Biochemist: This site poses a mixed problem. The target offers greasy patches, such as L7, I71, V66 and the A45/P46 stretch, but threads them with positive charge from R9, R68 and R69. A binder has to cover the first without wasting the second. Here are the two sequences.

Target, a GNAT family N-acetyltransferase (possibly one domain of it): MGRLIRLDRTGHTTLTEWSATDPEAHETAAAAFRRELDSGMLASAPQADGTAEVVRELPVDAELVVLRRPIAGG

Starting design, a 76-residue minibinder: SYYYSYYVTNGDDNYIVGVYPNDDGTITVLIEKYLGDDLKMMKIIKLPKSEIDEEKDTLIFTDDGIEFTVILEYED

Everything we discuss is computed: the structures are predicted, and the verdicts on binding come from scoring the interfaces in them, not from an experiment.

How does the starting design handle that mix?

Structural biologist: In its predicted structure, binder L30 lies against target L7 and R68, I16 covers I71, and M42 fills a pocket lined by S44, P46, A52 and V66. Binder acids answer the arginines: E32 pairs with R68, E75 with R69 and D76 with R9. The backbone of K40 hydrogen-bonds to that of A52.

Biochemist: Take I16L+K46I first. I16 is on strand 2, against I71; K46 is on strand 4 with no steady contact. How does predicted affinity change?

Structural biologist: Predicted affinity rises, so this design becomes the running best. L16 still covers I71, I46 only grazes H12, and binder T28 gains a hydrogen bond to H12. Replacing a charged lysine with a greasy side chain near the interface may help, but the two changes aren't separated.

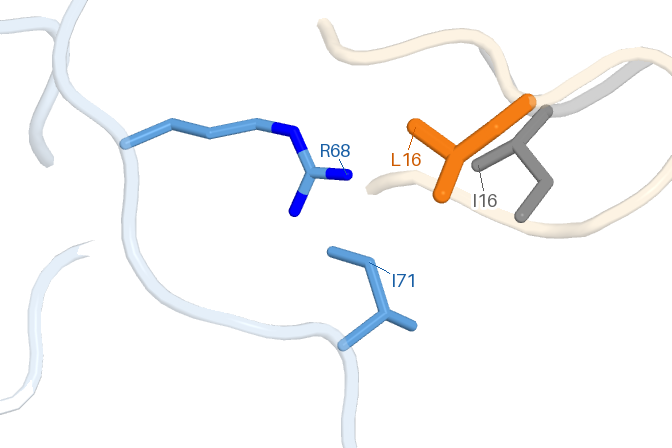
Close-up of I16L, with the old side chain in gray, the new one in orange, and target residues R68 and I71 in blue. Here and below, any dashes link polar atoms that lie close in one sampled model; only those that persist from model to model count as bonds in the text.

Biochemist: Next, L16V+M42Y. One trims the side chain over I71; the other puts an aromatic ring in the strand 4 pocket. Does the pair weaken or strengthen predicted binding?

Structural biologist: It weakens it, by a large margin, and the running best stays. V16 keeps I71. Y42 gains hydrogen bonds to the backbone of S44 and L64 but loses P46. The likely reason is that a bulky, polar-tipped tyrosine suits this pocket less well than a slim methionine.

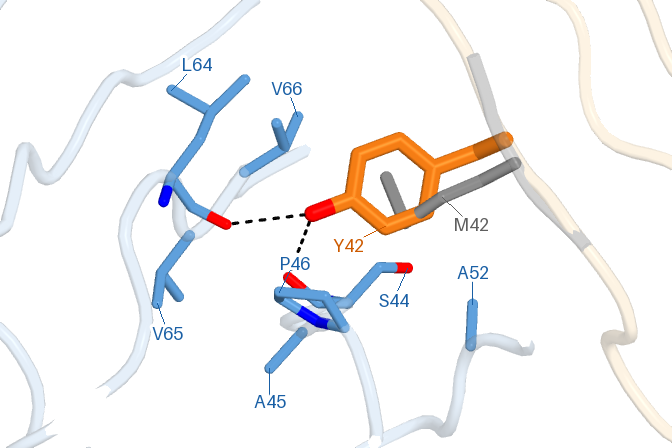
Close-up of M42Y, with target residues S44, A45, P46, A52, L64, V65 and V66.

Biochemist: Now E32N+E73D. E32 on strand 3 holds the salt bridge to R68, while E73 sits in a loop without steady contact. Hypothetically, would this make the binder better or worse?

Structural biologist: Much worse, according to the predictions, so the running best is unchanged. N32 merely brushes L7, and the salt bridge is gone. Asparagine is neutral, so it can't pair with R68 by charge, which probably matters here. The whole pose also shifts, so the contacts can't be compared one for one.

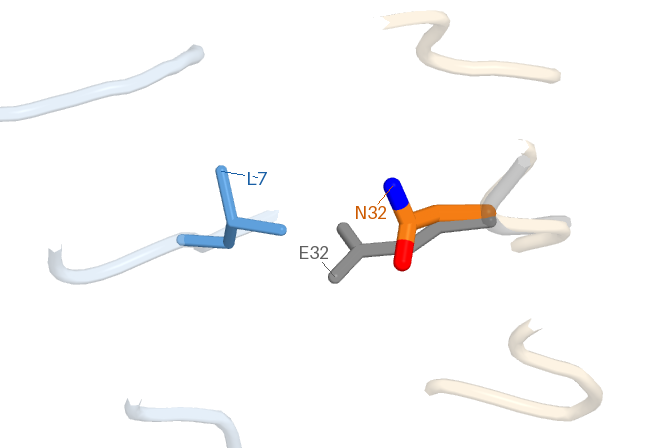
Close-up of E32N, the old binder laid onto the new pose, with target residue L7.

Biochemist: Consider S5P+T62E. S5 is in a loop against I71; T62 is on strand 5, away from any steady contact. Better binder, worse binder or equivalent?

Structural biologist: Equivalent, as modelled, and the running best stays as it was. P5 still rests on I71, and E62 finds no steady partner. With the contacts unchanged, a flat result is unsurprising.

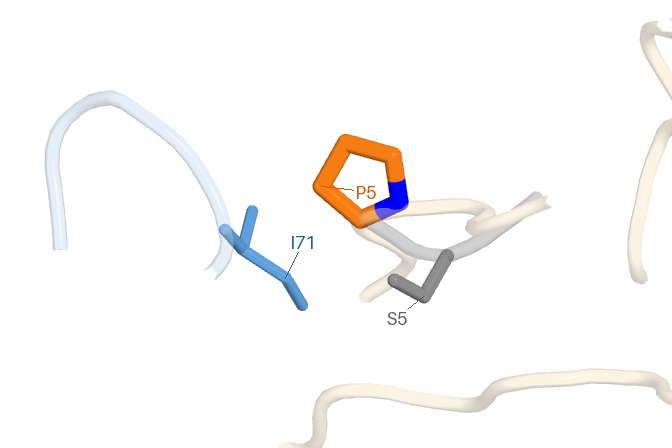
Close-up of S5P, with target residue I71.

Biochemist: Then L16D+P21H, both on strand 2. L16 covers I71, and the backbone of P21 hydrogen-bonds to that of G11. Does this help or hurt?

Structural biologist: It hurts predicted binding, and the design is set aside. D16 still lies against I71, but a charged acid is a poor match for a greasy isoleucine, which may be part of the cost. H21 loses the backbone bond and only skims R9, T10 and G11. Binder Y3 also lets go of R9.

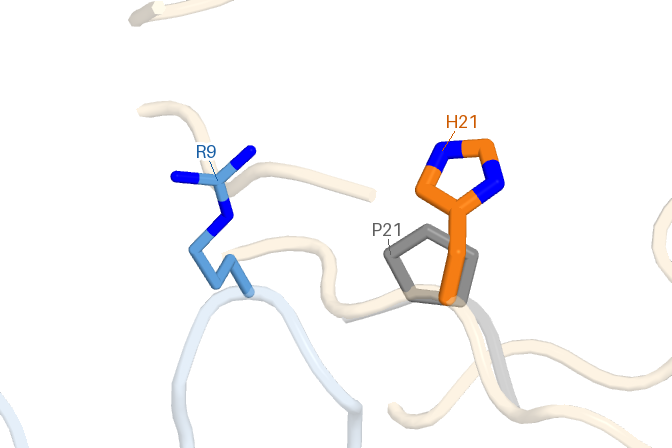
Close-up of P21H, with target residue R9.

Biochemist: A larger set: S5P+G18F+D38N+M41A. S5 touches I71; G18 on strand 2 and D38 on strand 4 have no steady contact; M41 lightly meets G50, T51 and A52. What happens to predicted affinity?

Structural biologist: Predicted affinity rises, and all four changes carry forward into a new running best. F18 now covers R68 and I71, while P5 keeps I71 and A41 keeps its light touch. Binder Y2 reaches R9 and R69, with a hydrogen bond to R69. Against that, Y3 loses R9 and P21 loses its backbone bond to G11. An aromatic ring suits both a greasy neighbor and an arginine, so F18 is a plausible contributor, though nothing isolates it.

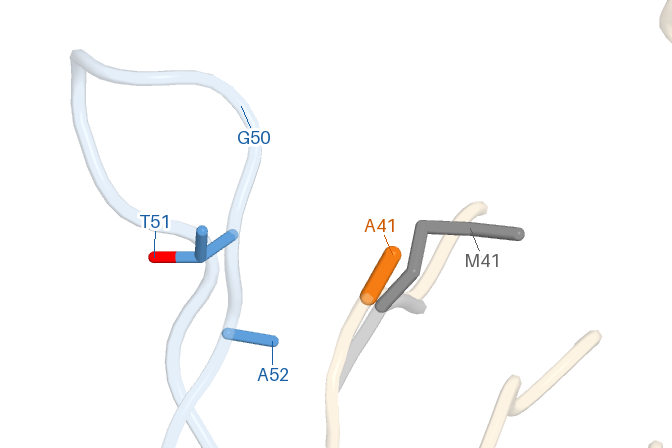
Close-up of M41A, with target residues G50, T51 and A52.

Biochemist: On that background, Y4R+D57N. Y4 is in a loop, just grazing A72; D57 is on strand 5, clear of the target. Does this weaken or strengthen predicted binding?

Structural biologist: It strengthens it, and the design becomes the running best. The contacts don't explain why: R4 has no steady contact, and neither does N57. Y2 gains D8 but loses its hydrogen bond to R69. Both changes make the binder more positive overall, but linking that to the gain would be a guess.

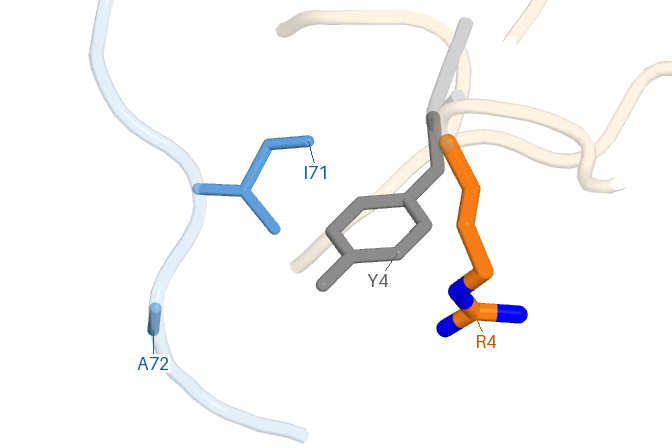
Close-up of Y4R, with target residues I71 and A72.

Biochemist: Try Y2R+L30S+L39F+I44V. Y2 lies over D8, R9 and R69; L30 meets L7; L39 meets A52 and E53; I44 meets V66. Would this be better or worse, hypothetically?

Structural biologist: Far worse, by prediction, so the running best holds. The model no longer places the binder reliably, so there are no new contacts to interpret. Y2R adds positive charge beside two arginines and L30S removes a greasy contact; either could contribute, but the four can't be untangled.

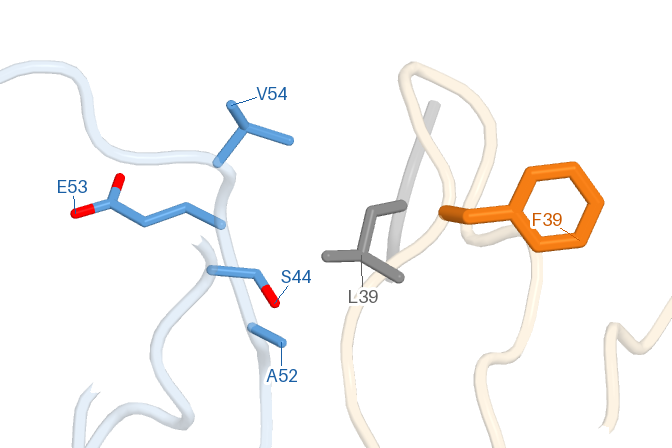
Close-up of L39F, the variant laid onto the earlier design's pose, with target residues S44, A52, E53 and V54.

Biochemist: Another four: Y2L+L16R+L30R+L39M. They replace the side chains over D8, R9 and R69, over I71, over L7, and over A52 and E53. Better binder, worse binder or equivalent?

Structural biologist: A far worse binder, as computed, and it isn't kept. Again the placement is too uncertain to read contacts from. Two new arginines where leucines met I71 and L7 are the likeliest trouble, since the site is already rich in positive charge.

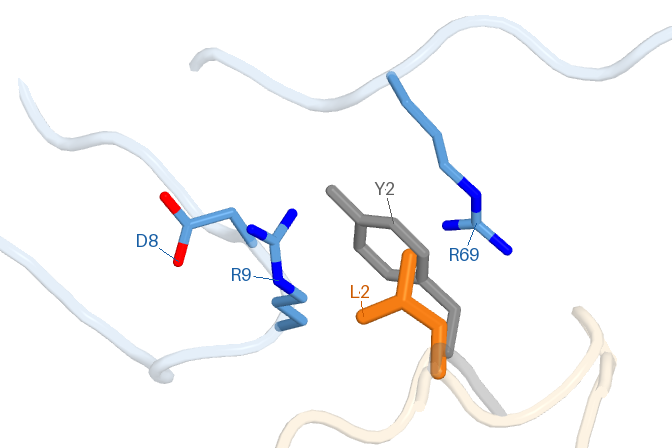
Close-up of Y2L, the variant laid onto the earlier design's pose, with target residues D8, R9 and R69.

Biochemist: Now neighbors on strand 4, L39Y+K40P. L39 meets A52 and E53, and the backbone of K40 bonds to that of A52. Does this help or hurt?

Structural biologist: It hurts predicted binding badly, and the running best remains. The listed contacts don't show why: Y39 keeps A52 and E53 and adds V54, P40 keeps the backbone bond, and Y20 gains G11. Only M42's contact with A45 goes. Proline's rigidity within a strand may be a strain.

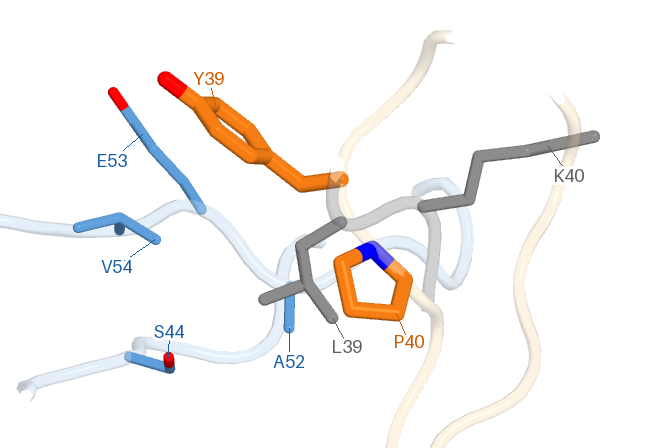
Close-up of L39Y and K40P, with target residues S44, A52, E53 and V54.

Biochemist: Consider Y6Q+T9K+Y20F+A41D. Y6 and T9 on strand 1 have no steady contact, Y20 covers L7 and D8, and A41 lightly meets G50, T51 and A52. How does predicted affinity move?

Structural biologist: Predicted affinity falls, and the running best stays. Q6 and K9 remain without steady contact, F20 keeps L7 and D8 and adds G11, and D41 keeps its light touch. So the contacts don't account for the loss. One possibility is the new charge at 41, set against small, mostly uncharged neighbors.

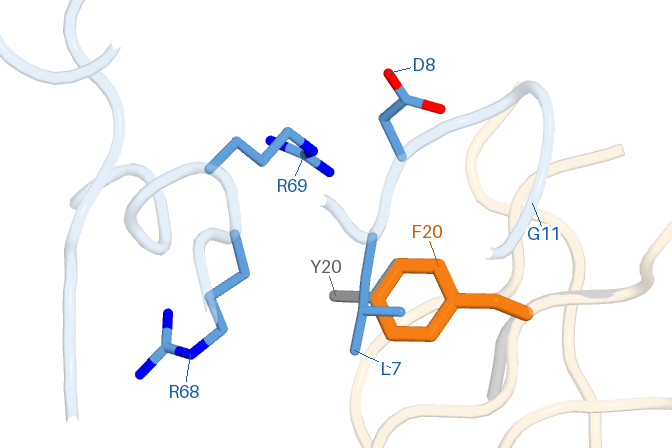
Close-up of Y20F, with target residues L7, D8, G11, R68 and R69.

Biochemist: Y2F+A41I is subtler: one loses a hydroxyl over D8, R9 and R69, the other adds bulk beside G50, T51 and A52. Does it weaken or strengthen predicted binding?

Structural biologist: It weakens it greatly, so nothing is carried forward. F2 holds only R9, losing D8 and R69. I41 still just grazes G50 and A52, and M42 loses A52, although L30 gains R68. Losing the polar hydroxyl may leave position 2 less suited to its charged surroundings.

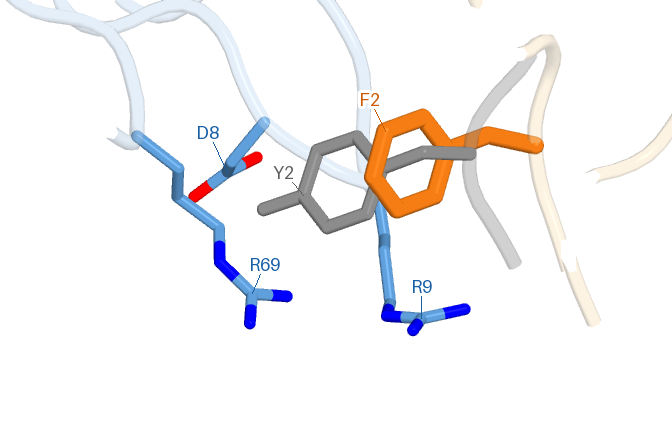
Close-up of Y2F, with target residues D8, R9 and R69.

Biochemist: A41I returns with a different partner, in A41I+M42L. M42 fills the pocket of S44, A45, P46, A52 and V66. Hypothetically, better or worse?

Structural biologist: Worse, the predictions say, and the running best is untouched. L42 keeps S44 and V66 but loses A45, P46 and A52, while I41 lightly meets G50 and A52. Leucine is shorter than methionine, which probably explains the reduced coverage.

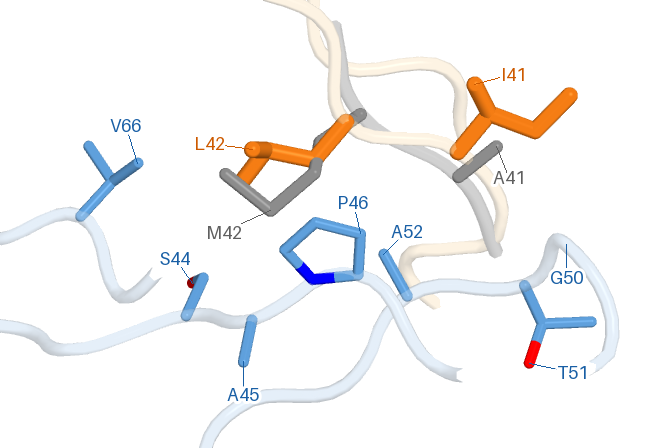
Close-up of M42L and A41I, with target residues S44, A45, P46, G50, T51, A52 and V66.

Biochemist: Next, Y2R+F18Y+Y20E+E32F. That alters the side chains over D8, R9 and R69, over R68 and I71, over L7 and D8, and the salt bridge to R68. Better binder, worse binder or equivalent?

Structural biologist: A far worse binder in the model, so it's dropped. The pose changes. R2 has no steady contact, and E20 only grazes R3 and H12. Y18 moves to L7, G11 and H12, with a hydrogen bond to the backbone of G11. F32 covers L7 and V66 but can't replace the acid's charge pairing with R68, a likely part of the loss.

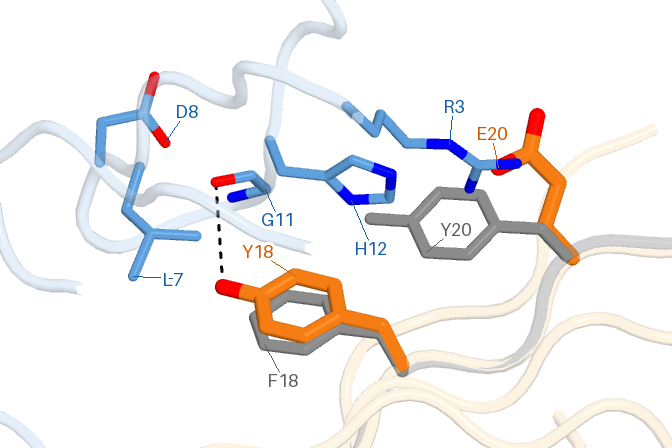
Close-up of F18Y and Y20E, the old binder laid onto the new pose, with target residues R3, L7, D8, G11 and H12.

Biochemist: F18R+L39F swaps the ring over R68 and I71 for a positive chain, and the leucine over A52 and E53 for a ring. Does it help or hurt?

Structural biologist: It hurts predicted binding severely, and the running best stands. R18 keeps I71 and hydrogen-bonds to the backbone of R69, but its charge sits close to the target's own arginines, a probable penalty. F39 trades E53 for S44. L30 gains R68 and Y34 gains I71, while Y2 loses D8 and R69, and M42 loses A45.

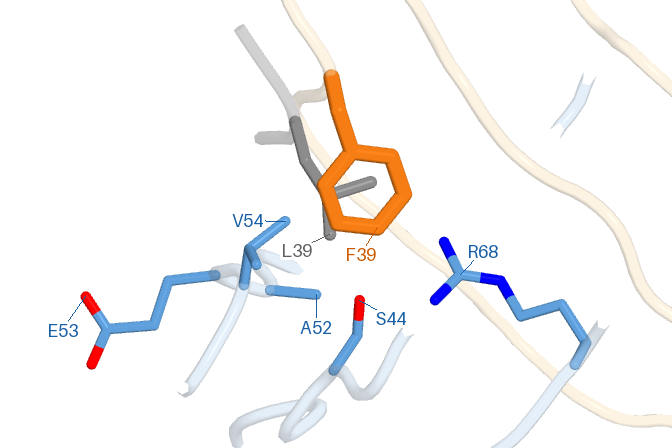
Close-up of L39F, with target residues S44, A52, E53, V54 and R68.

Biochemist: Two loop positions now, Y3W+E75K. Y3 grazes R69, and E75 has a salt bridge to it. What becomes of predicted affinity?

Structural biologist: Predicted affinity falls, and the design isn't adopted. W3 gains R9, but K75 has no steady contact and Y2 loses D8. Lysine carries the same charge as R69, so an attraction has probably become a repulsion.

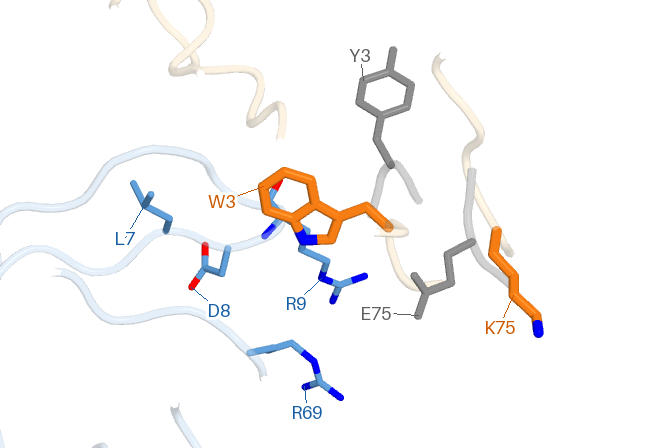
Close-up of Y3W and E75K, with target residues L7, D8, R9 and R69.

Biochemist: And F18L+E32Y+L39I+E75D? These touch R68 and I71, the salt bridge to R68, A52 and E53, and the salt bridge to R69. Does this weaken or strengthen predicted binding?

Structural biologist: It weakens it, by a large margin, and the running best stays. The binder can't be placed with confidence, so individual contacts mean little. E32Y removes the negative charge facing R68, a plausible factor, but the other three changes can't be cleared.

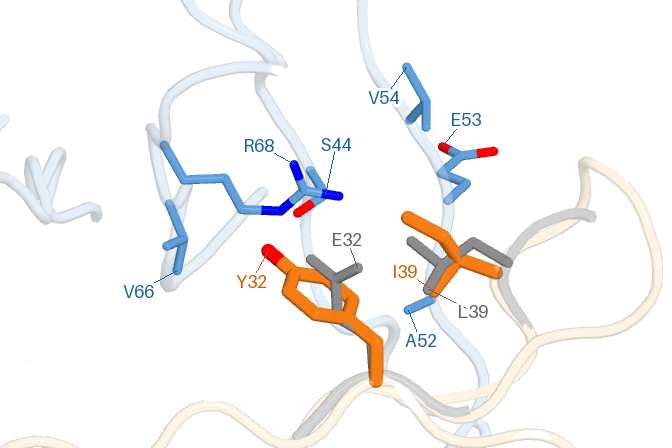
Close-up of L39I and E32Y, the variant laid onto the earlier design's pose, with target residues S44, A52, E53, V54, V66 and R68.

Biochemist: So which design finishes on top?

Structural biologist: The one that took up Y4R+D57N, on top of the two earlier accepted sets. It is predicted to bind far better than the starting design.

Final design: SYYRPYYVTNGDDNYLVFVYPNDDGTITVLIEKYLGDNLKAMKIIILPKSEIDEEKNTLIFTDDGIEFTVILEYED

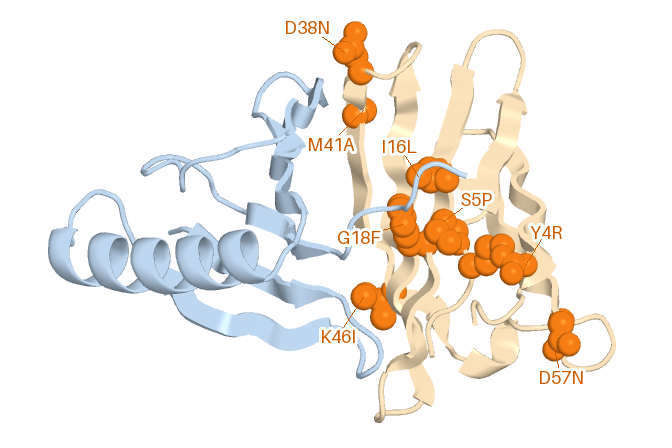
The whole final complex, with the target in pale blue, the binder in pale orange, and the side chains that differ from the start as orange spheres.

Biochemist: What, then, does this target want from a binder?

Structural biologist: The predictions favor greasy side chains over greasy patches and acids facing arginines. Position 16 favors leucine over I71, and 30 a leucine over L7. Position 42 favors methionine; tyrosine and leucine there both came in losing designs. Position 39 also favors leucine: phenylalanine, methionine, tyrosine and isoleucine all appear in far worse designs, though always with other changes.

Biochemist: And around the arginines?

Structural biologist: Keep glutamate at 32 for R68 and at 75 for R69. Every replacement at 32 came with a large predicted loss, again never alone. Tyrosine at 2 and an aromatic at 18 suit the mixed surface near R9, R68, R69 and I71, and tyrosine at 20 covers L7 and D8. At 40, the backbone matters, through its bond to A52. Position 41 seems to favor something small.

Biochemist: What should be avoided?

Structural biologist: Extra positive charge at 2, 16, 18, 30 or 75, acid at 16, and swaps that shrink or overfill the pocket around 42. Most of these verdicts come from combined changes, so they are leanings to test one at a time, not rules.